Substitutions in a minibinder against a viral Rpb5-like protein

The target is an RNA polymerase subunit H/Rpb5 C-terminal domain-containing protein from a viral metagenome.

Target sequence: MPTTDEILRLMLSQRGIKTETQEVVESDFPAIVTKIDSVIVFTSNRTRIHEKDVATVVDLTKQYGGTLGILVVPIPASEKVLQTVSAYSDVLQIFHVGQLTCDITKHRMVPAHRILKEDEVKKFLETFGINMDTITKSMIADHIALEADKPMLPQIAMKHKEYMPMPFIGTQDPVARWIGAKPGDVVEIIRKSEAAGATPYYRFCVASV

Starting minibinder, 78 residues: SLIRRRLVKQVFDLFKEIMDEYGQDISKYEEAYNNVDVYSNYQLEEFFLMLLNKAEKMDEEEPRIDQMADLGLAALNQ

Backbone model:
């Protein structure tokens, strides 16, 4: 049975992070702190972390020369901690041990997900005639619709020809979390169907809990 | 095990102390606690998370919540 560390390293290697070596970092934060390439991993010594620890971990990630912090906790974090982490989703991810037991992308029901590179995003936006103002307005509209009554995206799309609703994927979606999608990323998803074959569709990553 | 039952009782006793200080009704939590002997590990974890979440709503900074979490994890590992 693979350890939490083995699964974490597998995940990071799939992101292109060099995982062959690691450096233990001395830290006053109550965690085992490991630098793996550009990623700082904080394996908590404490069962429960507090909301103020989130900002501390973000600051320590930068201090230790990382571009991404990963906080691993023994049990699911509180709702308030998850809300605070969502505000730092561009630089911090959180996992509990139960989420790092296997490679979730190997399940047969999980389609392939890929984060588009910057040049691919530019070409995608040009190809479909989408600009960032249109995407921002669509995000606001979808958020309002979901809070009000959970109307589906097709209903919104029929009302607004200029704004194309791009479906969203949250940073806490299990696959988005595994591949390391950050707010602002465009995620390509390849679904297979018997009728249509392999077809791509795209989602815009937003911060979530 | 006898150790597991002691740990679960300690968690619930701490929870009751906090709830009493805030005048909260604990009858639904007592009902859940009375069934704890037949819980799977998954159900026991859900029970502990429910208690932690409720106590945290009273006072996020309450040190006994950290004790509850530590004891709960220890019980799950029995």
């Amino acid at each position: 049975m693979p350890t939490t560390d083995e699964i974490l390293r597998l995940m990071l290697s799939q992101r292109g992070i060099k995982t062959e070596t690691q450096e233990v970092v001395e830290s006053d934060f109550p965690a085992i702190v490991t630098k793996i390439d550009s990623v700082i991993v904080f394996t908590s010594n404490r069962t429960r972390i507090h909301e103020k620890d989130v900002a501390t971990v973000v600051d320590l990630t930068k201090q230790y020369g990382g571009t991404l912090g990963i906080l691993v906790v023994p049990i699911p974090a509180s709702e308030k901690v998850l809300q605070t982490v969502s505000a730092y989703s561009d630089v911090l991810q959180i996992f509990h041990v139960g989420q790092l037991t296997c490679d979730i992308t190997k399940h047969r029901m999980v389609p392939a997900h890929r984060i588009l590179k910057e040049d691919e995003v530019k070409k995608f936006l040009e190809t479909f005639g989408i600009n960032m103002d249109t995407i921002t307005k669509s995000m606001i509209a979808d958020h309002i619709a979901l809070e009000a009554d959970k109307p589906m995206l097709p209903q919104i799309a029929m009302k607004h020809k200029e704004y194309m609703p791009m479906p969203f994927i949250g940073t806490q979606d299990p696959v988005a979390r595994w591949i390391g999608a950050k707010p602002g990323d465009v995620v390509e998803i390849i679904r297979k169907s018997e009728a249509a074959g392999a077809t791509p569709y795209y989602r815009f990553c937003v911060a979530s809990v | 095990s006898l150790i597991r039952r002691r740990l679960v009782k300690q968690v619930f006793d701490l929870f009751k102390e906090i709830m009493d200080e805030y005048g909260q009704d604990i009858s639904k939590y007592e009902e859940a606690y009375n069934n704890v002997d037949v819980y799977s590990n998954y159900q026991l974890e859900e029970f502990f998370l429910m208690l932690l979440n409720k106590a945290e709503k009273m006072d996020e900074e309450e040190p006994r919540i950290d004790q509850m979490a530590d004891l709960g994890l220890a019980a799950l590992n029995q």

All structures and effects described here are predicted by a model, not measured, and real binding may differ.

The first variant, E56D, shortens Glu56 in the binder's third helix, which rests against target Arg48 and forms a salt bridge with it. The binder ends up with worse predicted binding than the starting design, which remains the reference. No reliable pose emerges. Aspartate keeps the charge, so the likely problem is lost reach.

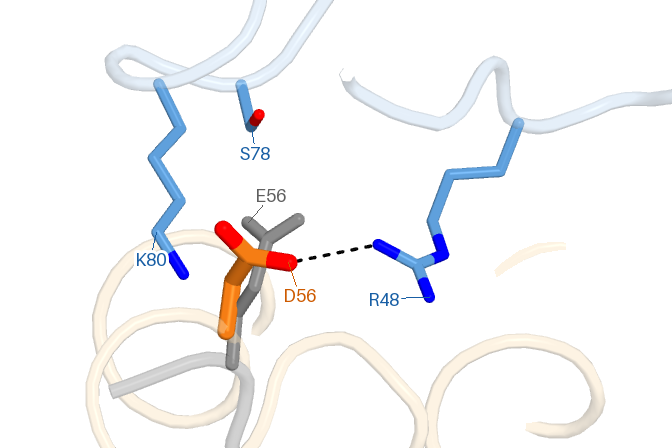
E56D beside target Arg48, Ser78 and Lys80, with the old side chain gray, the new one orange and target residues blue. Each close-up shows one of several predicted models, with close polar atoms joined by dashes; the text follows the consensus of the predictions, so the two can differ.

Asp66, in the binder's fourth helix, makes a salt bridge to target Arg48 and a hydrogen bond to target His50. In the D66A variant, predicted recognition of the target is poorer than in the reference. The complex is too uncertain to show contacts, but a methyl group can form neither bond, which probably accounts for the loss.

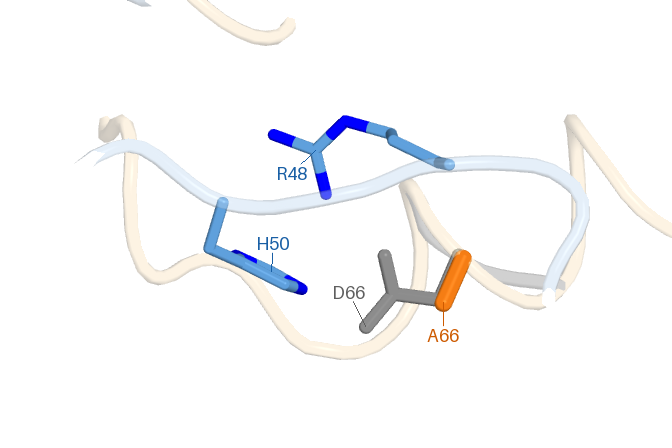
D66A laid onto the reference pose, with target Arg48 and His50.

D66L replaces the same aspartate with a larger, hydrophobic side chain. This variant's computed binding is weaker than that of the reference, and its placement is also uncertain. Together with alanine, leucine suggests that position 66 depends on polar bonds that nonpolar bulk cannot replace.

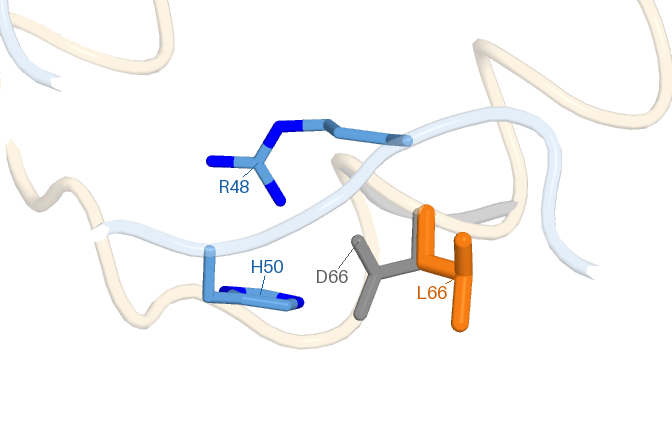
D66L superimposed on the reference pose, near target Arg48 and His50.

E60Q neutralizes a binder loop residue that forms a backbone hydrogen bond with target Arg48, lies against target Lys80 in a salt bridge, and sits near the like-charged target Glu51. Modelled with the target, the variant seems a weaker binder, and no dependable pose is found. Losing the salt bridge may cost more than is gained by easing repulsion from Glu51.

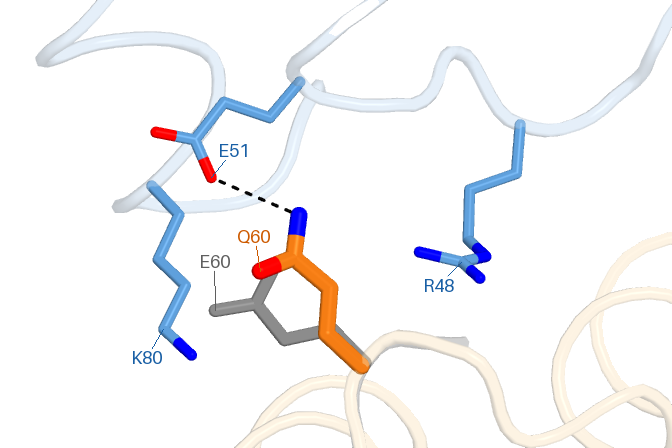
E60Q with target Arg48, Glu51 and Lys80.

Leu49, in the binder's third helix, rests on target Pro76, and L49V trims it to valine. Here the substitution raises predicted binding, and the variant becomes the reference. Val49 still meets Pro76, now joined by binder Glu45, while binder Asn53 settles against target Glu79 and hydrogen-bonds to its backbone. The smaller side chain plausibly lets more of the helix lie against the target.

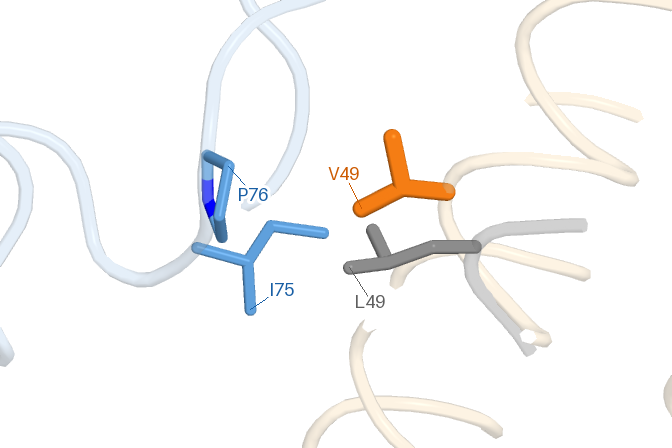
L49V with target Ile75 and Pro76.

With Val49 in place, E61Y puts an aromatic ring in the binder loop, where Glu61 only grazes target Lys52. It produces far weaker predicted binding, even though Tyr61 now lies against that lysine. The added contact does not explain the result. Lost negative charge near the lysine, or bulk that the loop accommodates poorly, could be responsible.

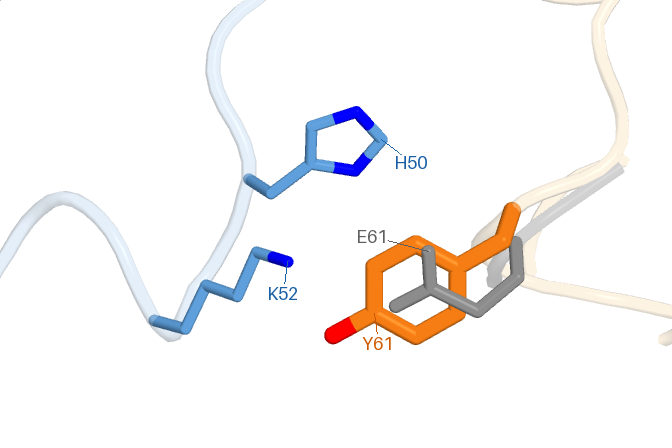
E61Y with target His50 and Lys52.

The neighboring binder residue, Glu62, makes only glancing contact with target Arg48. With E62P, the binder is expected to bind far worse, and the model cannot place it reliably. So small a contact hardly explains the drop. Proline restricts the backbone and may distort the loop that carries binder Glu60.

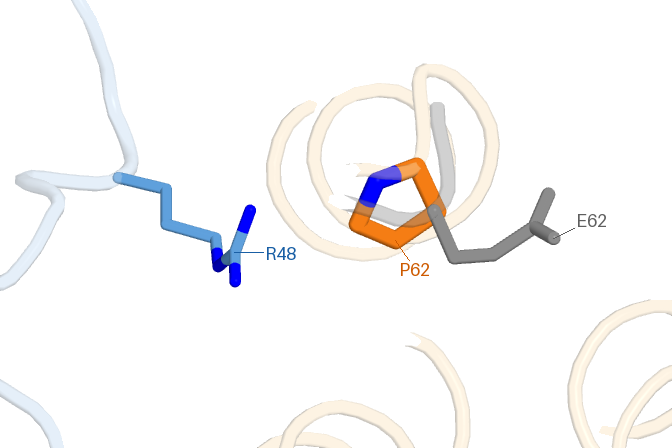
E62P laid onto the reference pose, with target Arg48.

N53H changes the third-helix asparagine that touches target Glu79 and bonds to its backbone. In this variant, computed recognition of the target is much poorer than in the reference. There is no trustworthy pose to inspect. Histidine can form hydrogen bonds too, but its larger ring probably fits badly this close to the target backbone.

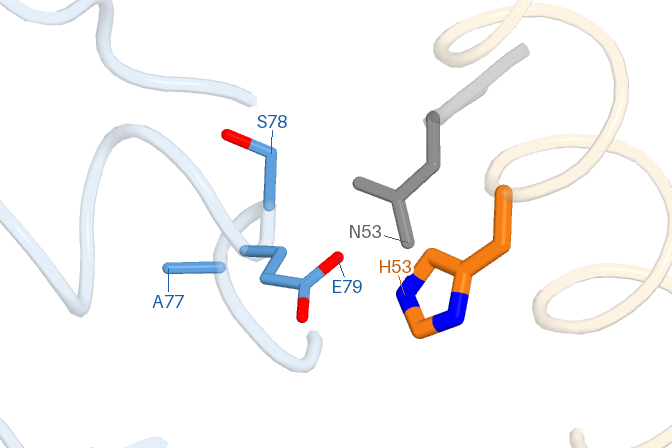
N53H with target Ala77, Ser78 and Glu79.

Asp70, in the binder's fourth helix, hydrogen-bonds to target Thr47, and D70N turns its carboxylate into an amide. The variant's predicted binding is far weaker than that of the reference, with the arrangement of the complex left unclear. Since size hardly changes, the position appears to need the negative charge or both of the carboxylate's acceptor oxygens.

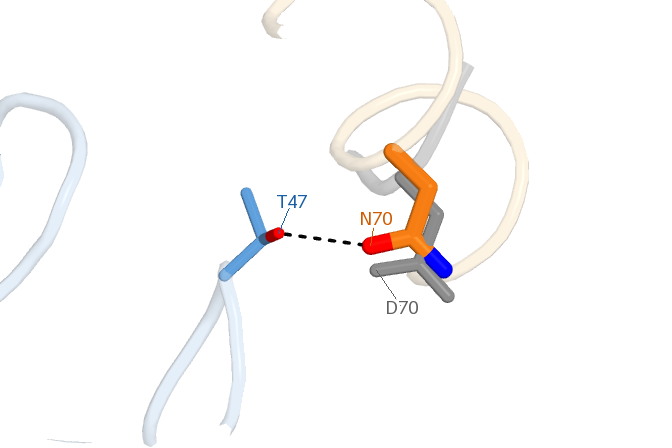
D70N with target Thr47.

E61D shortens the binder loop glutamate that brushes target Lys52, keeping its charge. Modelled in complex, this variant seems a stronger binder, and it becomes the reference, carrying Val49 and Asp61. Asp61 makes no consistent contact with the target, so contacts do not explain the gain. Aspartate may favor a suitable loop shape while preserving the charge that tyrosine removes.

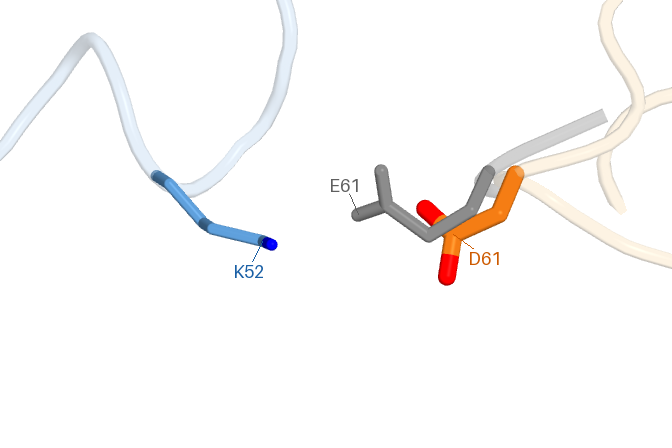
E61D with target Lys52.

D70L exchanges the binder's hydrogen-bond partner for target Thr47 for a hydrophobic residue. Here the substitution sharply lowers predicted binding and leaves no well-defined pose. Leucine's side chain cannot bond to threonine, and like asparagine it lacks the carboxylate, which again seems to be what matters.

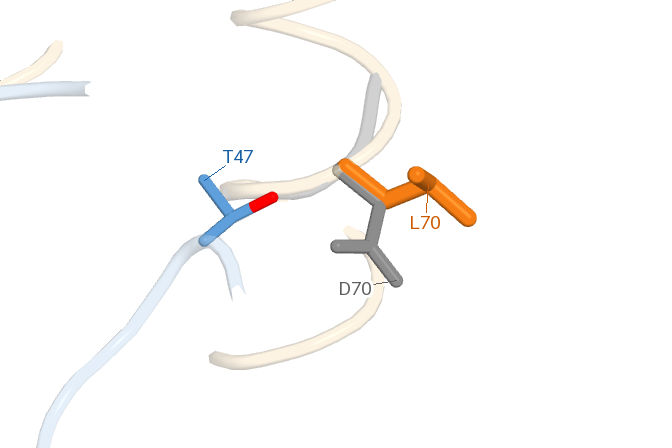
D70L superimposed on the reference pose, with target Thr47.

L52I moves the branch point of a third-helix side chain that lightly touches target Ile75. The result is tighter predicted binding, and Ile52 joins Val49 and Asp61 in the reference. Ile52 skims target Arg48, Ile75 and Ser78, while binder Glu56 regains close contact with Arg48 and adds a backbone hydrogen bond with target Lys80. The benefit may be indirect, coming from a small shift in how the helix sits.

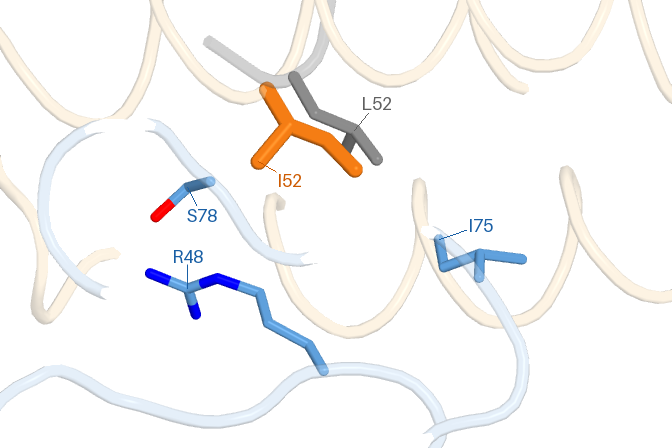
L52I with target Arg48, Ile75 and Ser78.

Binder Glu56 now lies against target Arg48 in a salt bridge, hydrogen-bonds to target Ser78 and has the backbone bond with target Lys80. With E56V, the binder ends up far worse in predicted binding. Its position on the target is uncertain, but a short, nonpolar valine presumably gives up both the salt bridge and the bond to the serine.

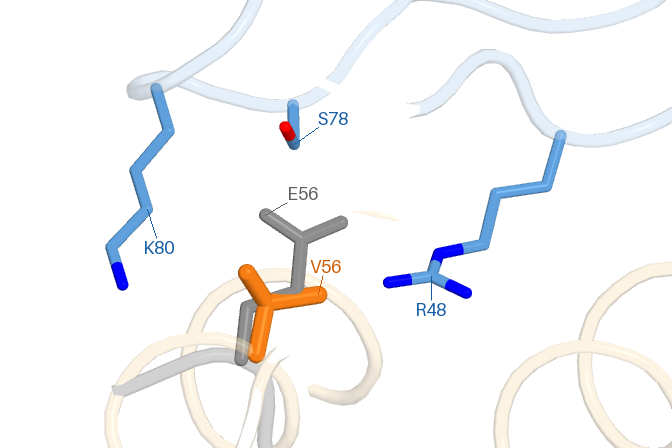
E56V laid onto the reference pose, with target Arg48, Ser78 and Lys80.

L76R places a long, positive side chain in the binder's fourth helix, where Leu76 just reaches target Ile75. In this variant, modelled recognition is much poorer than in the reference, and no reliable pose shows why. A charge may be unwelcome beside the hydrophobic isoleucine, or the leucine may help hold the binder's own helices together.

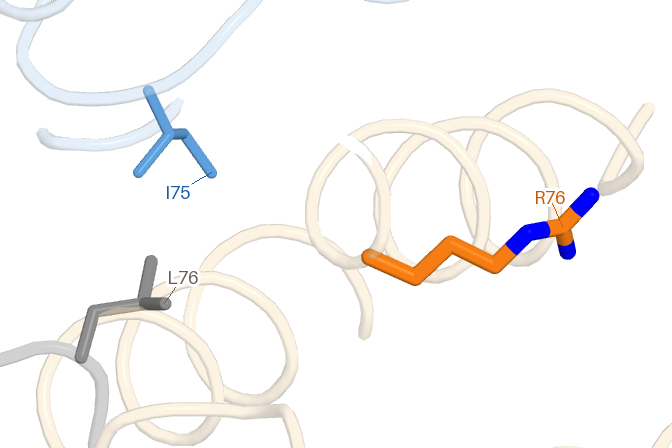
L76R superimposed on the reference pose, with target Ile75.

E56F puts an aromatic ring in place of the binder glutamate that engages target Arg48, Ser78 and Lys80. This variant's expected binding is far weaker than that of the reference, and the complex is poorly defined. Aromatic rings can stack on arginine, but the results for aspartate, valine and phenylalanine together suggest that this site needs both glutamate's charge and its length.

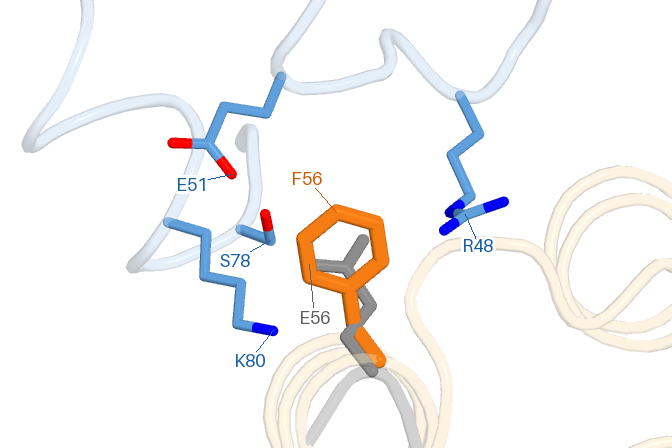
E56F laid onto the reference pose, with target Arg48, Glu51, Ser78 and Lys80.

The best design in the series combines L49V, L52I and E61D. Its predicted binding is far better than that of the starting design, and its interface is modelled with confidence.

Final sequence: SLIRRRLVKQVFDLFKEIMDEYGQDISKYEEAYNNVDVYSNYQLEEFFVMLINKAEKMDEDEPRIDQMADLGLAALNQ

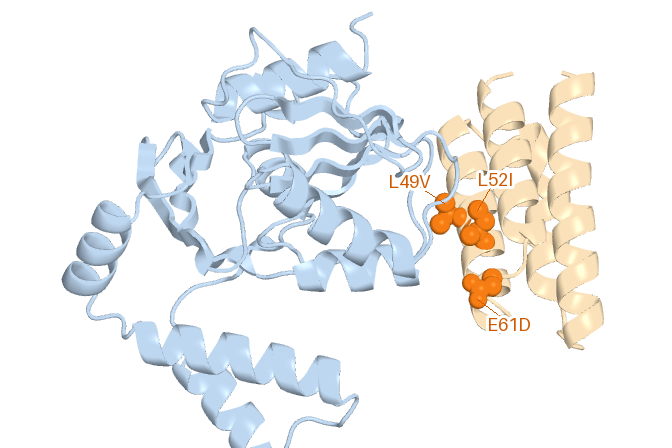
The whole final complex, with the target pale blue, the binder pale orange and the side chains that differ from the start as orange spheres.

The predictions favor a binder that surrounds target Arg48 and its neighbors with well-placed carboxylates. Binder Glu56 and Asp66 pair with Arg48 and also bond to target Ser78 and His50 respectively. Binder Glu60 pairs with target Lys80, and binder Asp70 bonds to target Thr47. A compact amide at binder position 53 suits the backbone of target Glu79.

Around these polar contacts, the predictions prefer valine to leucine at binder position 49, against target Pro76, and isoleucine to leucine at 52, with aspartate at loop position 61. Other packing comes from binder Glu45 on target Pro76, and from binder Ile65, Ala69 and Leu73 across target Thr47, Arg48 and Pro74, though these four binder positions are untested. The predictions disfavor removing the charge at binder positions 56, 60, 66 or 70, shortening Glu56, or introducing histidine at 53, tyrosine at 61, proline at 62 or arginine at 76.